Varying an antibody Fv against the chaperone NapD

The starting design was an antibody Fv that sat across the strands and a neighbouring helical surface of NapD, a chaperone from Enterobacterales. All structures and binding outcomes here were predicted by computer, not measured.

Target sequence: MSNEMWHVCGLVVQAKPEAVPAVAEALAAMPETEVAATEQEKGKLVVVMQSEDSNALLDRIESARNVAGVLAVSLVYHQQDEQGEDTP

Starting design: VH: QVQLVQSGAEVKKPGSSVKVSCKASGGDEDPLVLHWVRQAPGQGLEWMGIIIFLVDEQYYNQRFKGRVTITADESTSTAYMELSSLRSEDTAVYYCARNEVISLFSINLDVWGQGTLVTVSS VL: DIVMTQTPLSLSVTPGQPASISCRSSQSVVFANRYTALHWYLQKPGQSPQLLIYEASKRFSGVPDRFSGSGSGTDFTLKISRVEAEDVGVYYCMQSLRNPLTFGQGTKLEIK

Backbone model:
Amino acid sequence: MSNEMWHVCGLVVQAKPEAVPAVAEALAAMPETEVAATEQEKGKLVVVMQSEDSNALLDRIESARNVAGVLAVSLVYHQQDEQGEDTP
Amino acid sequence: QVQLVQSGAEVKKPGSSVKVSCKASGGDEDPLVLHWVRQAPGQGLEWMGIIIFLVDEQYYNQRFKGRVTITADESTSTAYMELSSLRSEDTAVYYCARNEVISLFSINLDVWGQGTLVTVSS
Amino acid sequence: DIVMTQTPLSLSVTPGQPASISCRSSQSVVFANRYTALHWYLQKPGQSPQLLIYEASKRFSGVPDRFSGSGSGTDFTLKISRVEAEDVGVYYCMQSLRNPLTFGQGTKLEIK
Repeated sequence: MSNEMWHVCGLVVQAKPEAVPAVAEALAAMPETEVAATEQEKGKLVVVMQSEDSNALLDRIESARNVAGVLAVSLVYHQQDEQGEDTP
Repeated sequence: QVQLVQSGAEVKKPGSSVKVSCKASGGDEDPLVLHWVRQAPGQGLEWMGIIIFLVDEQYYNQRFKGRVTITADESTSTAYMELSSLRSEDTAVYYCARNEVISLFSINLDVWGQGTLVTVSS
Repeated sequence: DIVMTQTPLSLSVTPGQPASISCRSSQSVVFANRYTALHWYLQKPGQSPQLLIYEASKRFSGVPDRFSGSGSGTDFTLKISRVEAEDVGVYYCMQSLRNPLTFGQGTKLEIK
């Protein structure tokens, strides 16, 4: 009933360069999480997370911070909207 | 520290387009994200959109949909904002700004360019 | 869009006296009951805006401790404990919880 707001977050994840492939795999396995891009030589990943539950989304972001090899997670984009955004 | 340096002032006629550049220089020249904000004379600040450099993805304020195009050249650390079909109401100072996000949920605009005055008059 | 409303729109203050600026949002700007996406900027005459306060109450690097922010939910306040001549300009609140990012109308601070 109270889950009608849809959240989309863009995250930049910093990791050691050698850890990027493993970090990308671990993040992609999380619910409603997509690794949109990686720059392995710079140790950067761009990650998109979505959820109807803002607390679940926040906990997922915190879980991303705890993935082995992750040095930092930064929110760079947030959209909170109704679920009709994908409709042309 | 890092500075955002914008292109110079422009005078345009109604119906034309303008393209403003914003280059990161000094300090850490590797911006991840860049925003565009404008300010009409004597008015407040209005957010226009954002570009995420690494993936070349843009999100726009819907009030500008169809008229604003934000692009980037990652090799030169330069972003561009193009506004088309100019009207006199588009006379404003256009700013680029970036967030240097160290904390988890800080989407703040802590570095700003010097601004570019665009004057639209016949 | 989240509408940000500032009061007052203009403020004239004797040097050394306190100043207070209110910002109200049309809906909560708090994410997950933990993150307050509310920020304050100062635009000095002829300059670009500069960040003063982020996340409602956190002072940005280099900002004097006479500036403080408070509030939660939809009601926020910026306070200057003792106004100085360099504090002249227009103050804006901004929310970053939901696109489009939106600013208050601005509060012009002047010295009497």

Residues are numbered sequentially along each chain. The first two heavy-chain loops lay on the strands around target Val12, Val46 and Val76, while the third, CDR-H3, reached target Leu58, Ile61 and Leu75. The light-chain loops CDR-L1 and CDR-L3 met the helix around target Leu58 and the stretch from target Tyr77 onward. This design was the first reference, meaning the best design so far, on which each variant was built.

Heavy-chain Ser106→His with light-chain Phe31→Asn was a probable impairment. Ser106 had only grazed target Leu75, whereas Phe31 had nestled among target His7, Ser54, Leu57 and His78. A small amide would plausibly fill that space poorly, but the variant had no reliable pose to confirm it.

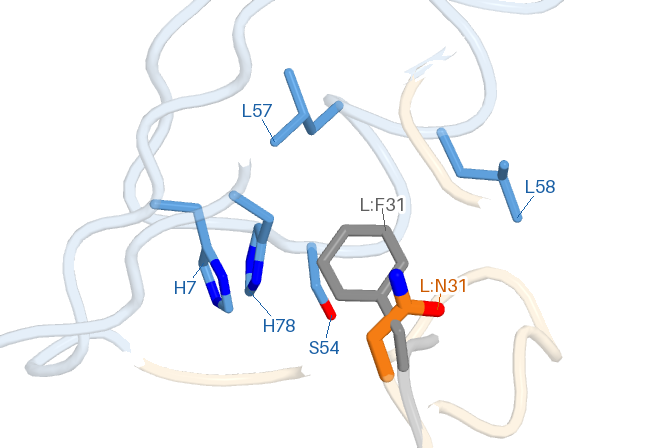
Light-chain Phe31→Asn laid onto the earlier pose, with the old side chain gray, the new one orange, and target His7, Ser54, Leu57, Leu58 and His78 blue. Throughout, dashed lines are the polar contacts of just the one model drawn; the text counts only contacts that most of the models share.

Against the reference, heavy-chain Tyr59→Val with light-chain Arg34→Trp was predicted to bind more weakly. Tyr59 had rested on target Tyr77, and Arg34 had formed a salt bridge with target Asp59. The new contacts were uncertain, but losing either the ring or the positive charge could have hurt.

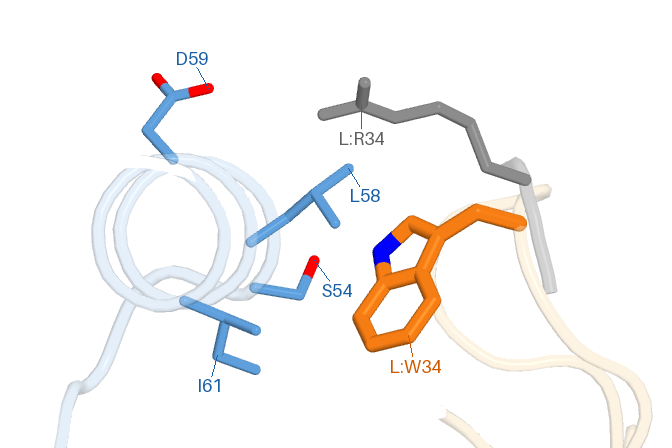
Light-chain Arg34→Trp beside target Leu58 and Asp59.

With heavy-chain Leu54→Val, Phe105→Val and Ser106→Phe, predicted engagement waned. Leu54 had lain on the target's strands, and Phe105 had spanned target Leu58, Ile61 and Leu75. Valine shortened both while bulk arrived at position 106, and no dependable pose emerged to show which mattered.

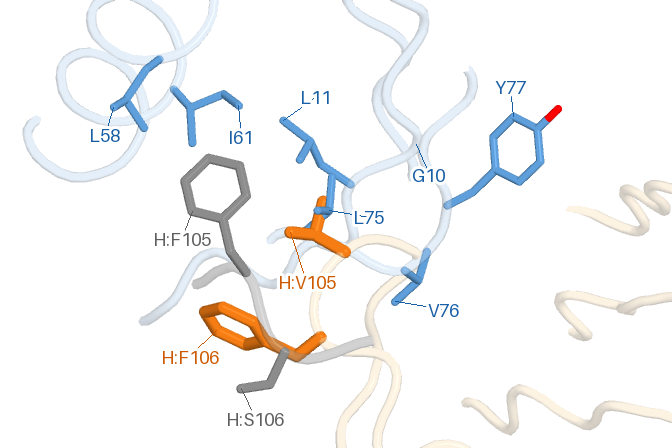
Heavy-chain Phe105→Val and Ser106→Phe laid onto the earlier pose, near target Leu58, Ile61 and Leu75.

Heavy-chain Tyr59→Phe with light-chain Asn99→Ser was a probable wash and was not kept. Both positions still leaned on target Tyr77, and Ser99 added a backbone hydrogen bond with target His78. The hydroxyl of heavy-chain Tyr59 seemed dispensable, at least in this pairing.

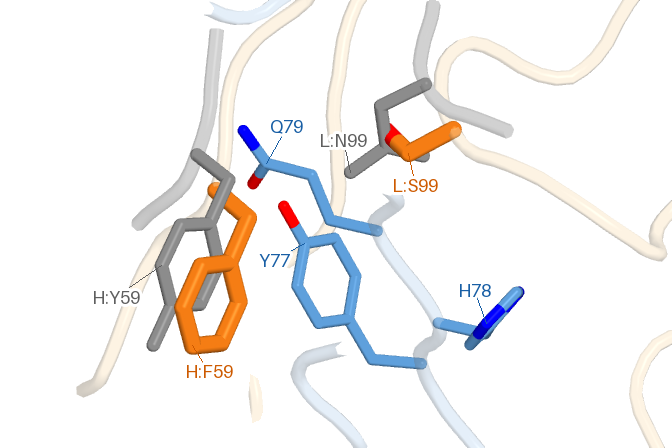
Light-chain Asn99→Ser and heavy-chain Tyr59→Phe with target Tyr77, His78 and Gln79.

Light-chain Phe31→Asn with Leu97→Ser was computed to be weaker than the reference. Both original side chains had pressed against target His78, and the variant could not be placed with confidence. A second setback involving Asn31 cast suspicion on it without isolating it.

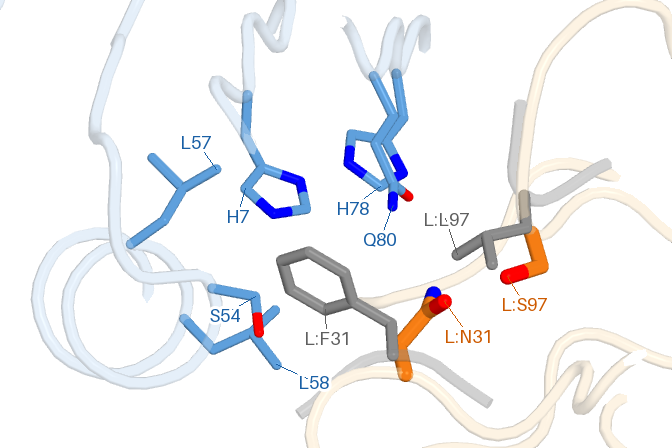
Light-chain Phe31→Asn and Leu97→Ser around target Leu57, His78 and Gln80.

Modelled engagement by the light-chain Asn99→Leu variant intensified, and it became the reference. Leucine only brushed target Tyr77 and His78, where asparagine had packed against Tyr77, but heavy-chain Ile52 now settled onto that ring. The benefit may therefore have been indirect.

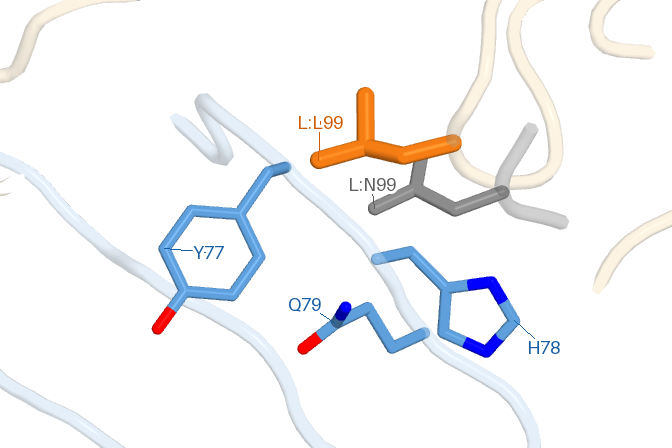
Light-chain Asn99→Leu beside target Tyr77, His78 and Gln79.

Heavy-chain Leu54→Ile and Ser103→Arg with light-chain Arg98→Tyr probably impaired binding. Leu54 had fitted against target Glu39, Lys44 and Val46, while the other two made only glancing contacts. With no trustworthy pose for the variant, the cause stayed open.

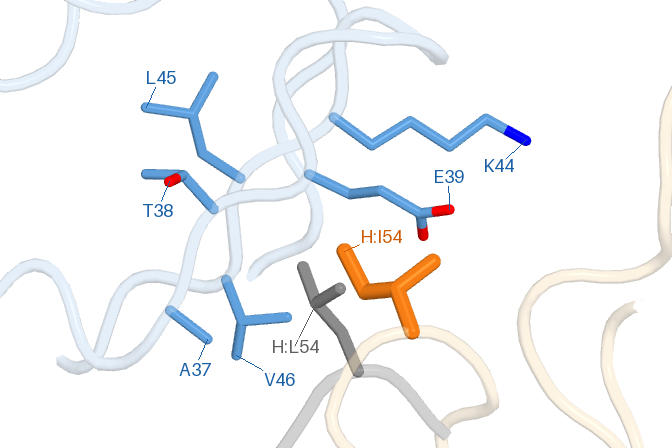
Heavy-chain Leu54→Ile near target Glu39, Lys44 and Val46.

Compared with the reference, light-chain Ala32→Ser with Tyr35→Gly was predicted to be weaker. Both originals had covered target Leu58, which serine only skimmed and glycine no longer held. Heavy-chain Phe105 also slipped off target Leu75, and light-chain Phe31 off target Ser54, suggesting that the surrounding patch had loosened.

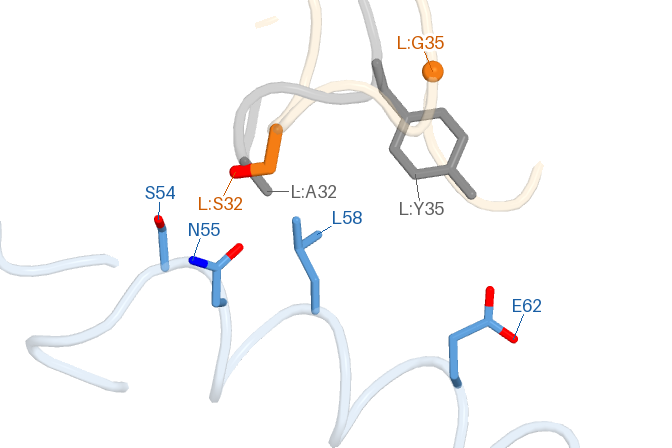
Light-chain Ala32→Ser and Tyr35→Gly with target Ser54, Asn55 and Leu58.

With light-chain Leu97→Gln, predicted engagement persisted essentially unchanged, and leucine stayed. The hydrogen bond to target His78 survived, as a bond made through the backbone can when the side chain changes. Light-chain Phe31 lost its packing against target Ser54 at no evident cost.

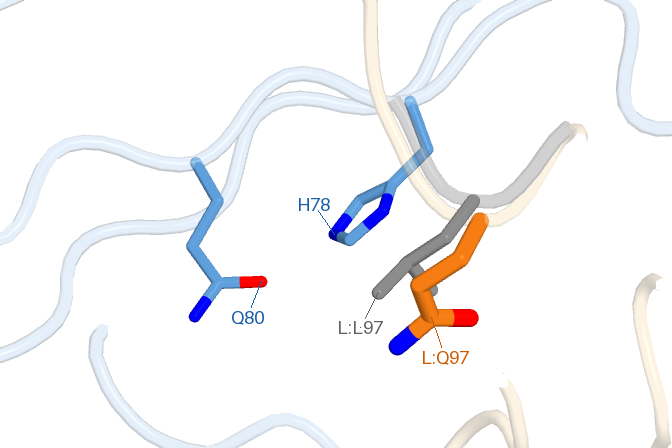
Light-chain Leu97→Gln beside target His78 and Gln80.

Heavy-chain Ile102→Ser was another probable wash and was set aside. Isoleucine had grazed target Gln14, Ala72 and Ser74, and serine grazed only the last. Heavy-chain Val101 and Ser103 gained backbone hydrogen bonds to target Ser74, among other shifts, but extra contacts brought no net benefit.

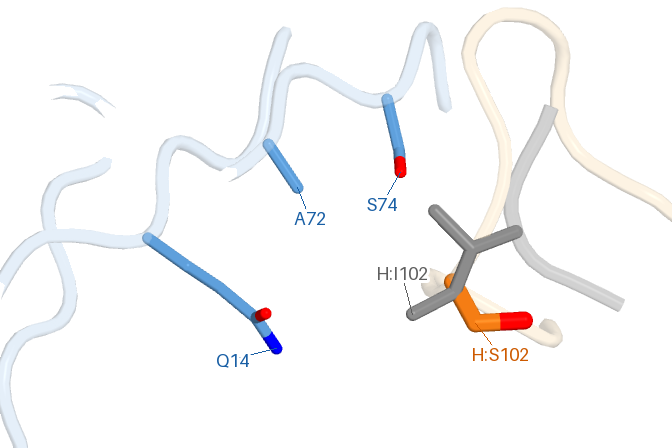
Heavy-chain Ile102→Ser near target Gln14, Ala72 and Ser74.

Heavy-chain Ile50→Glu and Tyr59→Trp with light-chain Leu99→Ile came out far weaker than the reference in the prediction. Ile50 had sat near target Val76, and Tyr59 had both packed against and hydrogen-bonded to target Tyr77. A charge beside a nonpolar surface or an oversized ring could explain the drop, though no credible pose was found.

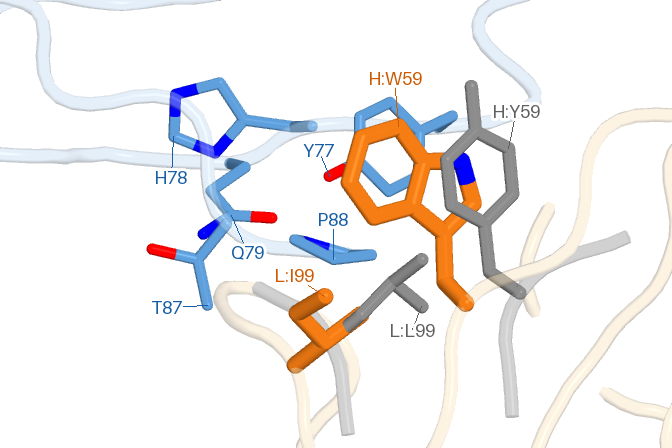
Heavy-chain Tyr59→Trp and light-chain Leu99→Ile around target Tyr77, His78 and Gln79.

With heavy-chain Ile52→Tyr and light-chain Leu99→Asn, computed engagement waned sharply. Ile52 had lain against target Val46 and Tyr77, and the new pose was uncertain. Since Asn99 merely restored the starting residue, tyrosine was the likelier reason the pose dissolved, perhaps through crowding.

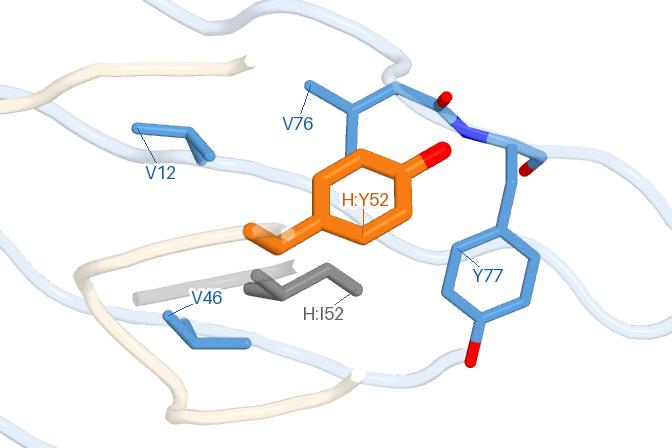
Heavy-chain Ile52→Tyr laid onto the earlier pose, among target Val12, Val46, Val76 and Tyr77.

Heavy-chain Ile50→Leu with Leu54→Val probably made little difference, and the reference stood. Position 50 still brushed target Val76. Val54 kept target Glu39 but let go of Lys44 and Val46, perhaps offset by heavy-chain Ile52 reaching target Val76 and Val101 reaching target Ser74. This tolerance hinted that the CDR-H3 substitutions had caused the earlier Val54 variant's setback.

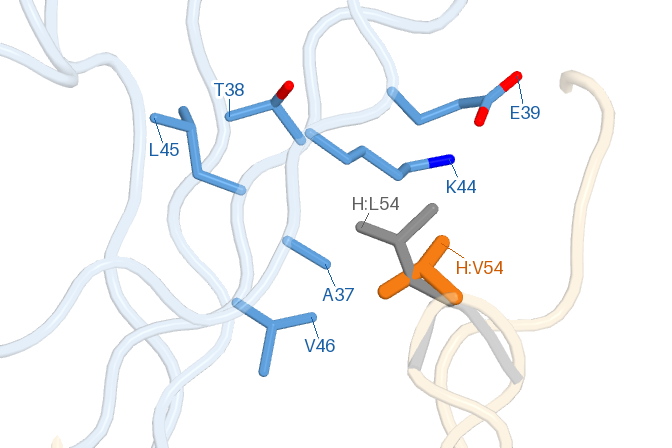
Heavy-chain Leu54→Val near target Glu39, Lys44 and Val46.

Heavy-chain Ile102→Gly and Ile107→Pro with light-chain Ala32→Gly was predicted to be stronger than the reference, and all three were carried forward. Gly102 made a backbone hydrogen bond to target Ser74, and light-chain Phe31 gained target Cys9 and Leu75. Yet Pro107 gave up isoleucine's hold on target Leu75 through Tyr77, and Gly32 only skimmed the helix. Glycine frees a backbone and proline restricts it, so altered loop shapes may have outweighed the lost packing.

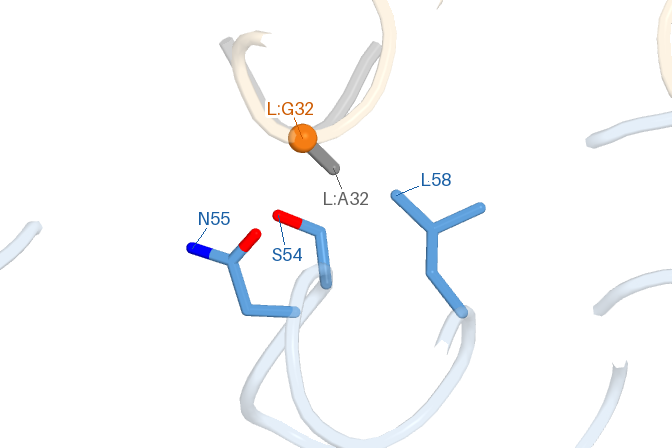
Light-chain Ala32→Gly beside target Ser54, Asn55 and Leu58.

Predicted engagement by the heavy-chain Ile52→Val and Pro107→Ala variant waned. Valine, one carbon shorter, kept target Val46 but lost Tyr77, while alanine lightly touched target Leu75 and Val76. Light-chain Arg98 also lost a hydrogen bond to target Gln80. Either shorter reach or a looser loop could have been responsible.

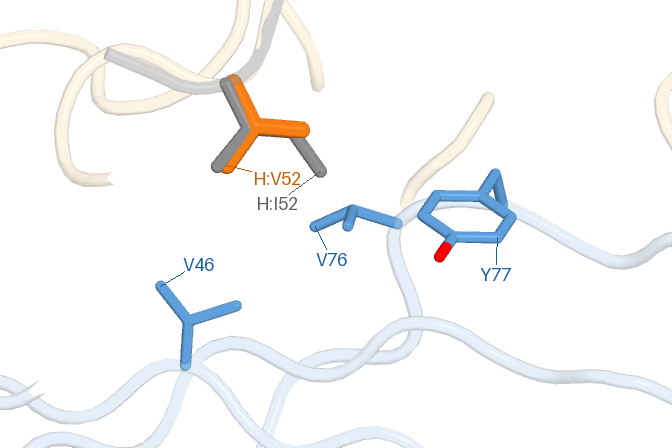
Heavy-chain Ile52→Val with target Val46, Val76 and Tyr77.

Heavy-chain Leu34→Met with Val101→Leu was a probable improvement and became the reference. Position 34 had no lasting target contact before or after, and Leu101 met target Val12 and Ser74 just as valine had. The contacts did not explain the gain.

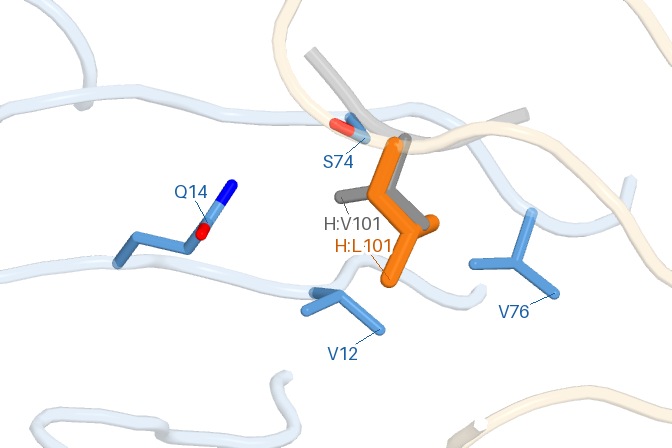
Heavy-chain Val101→Leu near target Val12 and Ser74.

Against that reference, heavy-chain Ser103→Glu with light-chain Ala37→Phe was modelled as stronger, and both were kept. Phe37 reached target Leu75, which alanine had not, while Glu103 gave up a backbone hydrogen bond to target Ser74 and made no steady contact. In the heavy chain, Phe105 gained target Ile61 and a backbone hydrogen bond with target Leu75 as Leu104 released target Ile61 and Val73. Better burial of target Leu75 is a plausible reason, but neither substitution was tested alone.

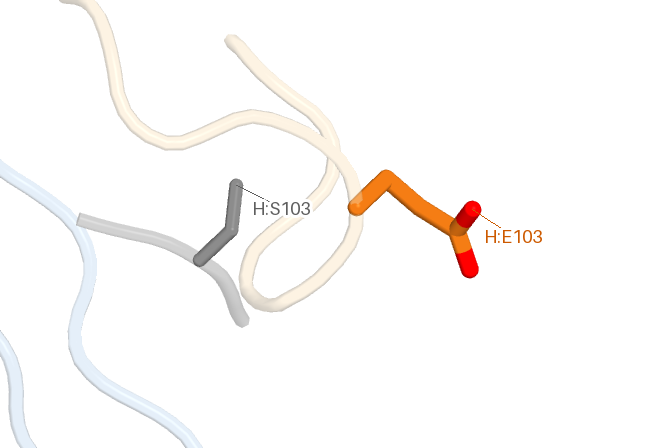
Heavy-chain Ser103→Glu, with the old binder laid onto the new pose and no target residue close enough to draw.

With heavy-chain Pro107→Ser, predicted engagement fell steeply, so proline stayed. In this reference proline rested on target Leu75 and Val76, which serine barely reached. Backbone hydrogen bonds from heavy-chain Phe105 to target Leu75 and from light-chain Gly32 to target Ser54 also disappeared. Proline probably supplied nonpolar contact, as isoleucine once had, while also bracing the loop.

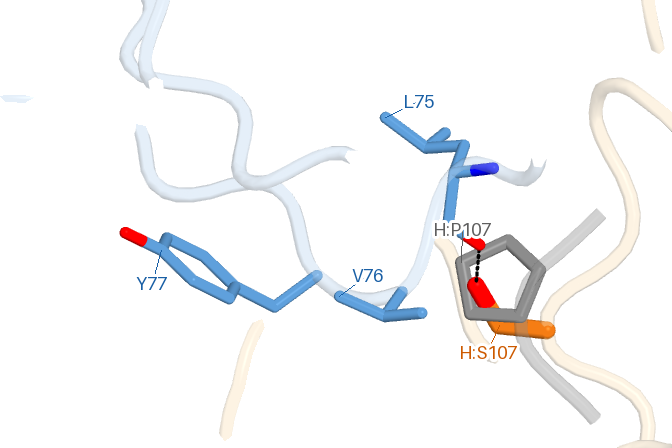
Heavy-chain Pro107→Ser beside target Leu75, Val76 and Tyr77.

The best design overall carried heavy-chain Leu34→Met, Val101→Leu, Ile102→Gly, Ser103→Glu and Ile107→Pro, with light-chain Ala32→Gly, Ala37→Phe and Asn99→Leu. It was predicted to bind far better than the start, through a confidently modelled interface.

Final design: VH: QVQLVQSGAEVKKPGSSVKVSCKASGGDEDPLVMHWVRQAPGQGLEWMGIIIFLVDEQYYNQRFKGRVTITADESTSTAYMELSSLRSEDTAVYYCARNELGELFSPNLDVWGQGTLVTVSS VL: DIVMTQTPLSLSVTPGQPASISCRSSQSVVFGNRYTFLHWYLQKPGQSPQLLIYEASKRFSGVPDRFSGSGSGTDFTLKISRVEAEDVGVYYCMQSLRLPLTFGQGTKLEIK

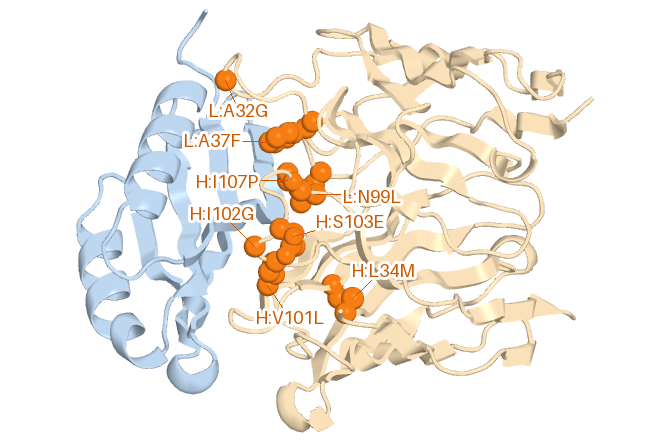
The final complex, with NapD pale blue, the Fv pale orange, and side chains that differ from the start as orange spheres.

For NapD, the predictions favored nonpolar cover over two adjoining surfaces. Around target Leu58 and Leu75, aromatic rings provided it: heavy-chain Phe105 and light-chain Phe31, Tyr35 and Phe37. Across target Val12, Val46, Val76 and Tyr77, it came from aliphatic side chains at heavy-chain 32, 33, 52, 54, 55 and 101 and light-chain 99, with a ring at heavy-chain 59. Backbone hydrogen bonds to target Ser74, Leu75 and His78 accompanied this packing, in a design with glycine at heavy-chain 102 and proline at 107. Salt bridges to target Lys42, Lys44 and Asp59 completed the interface.

The clearest single-substitution evidence favored leucine over asparagine at light-chain 99 and proline over serine at heavy-chain 107, while light-chain 97 and heavy-chain 102 each tolerated a polar replacement. More tentatively, because the substitutions came in groups, the predictions argued against trading interface aromatics for small residues, resizing heavy-chain Ile52, or placing a charge beside target Val76.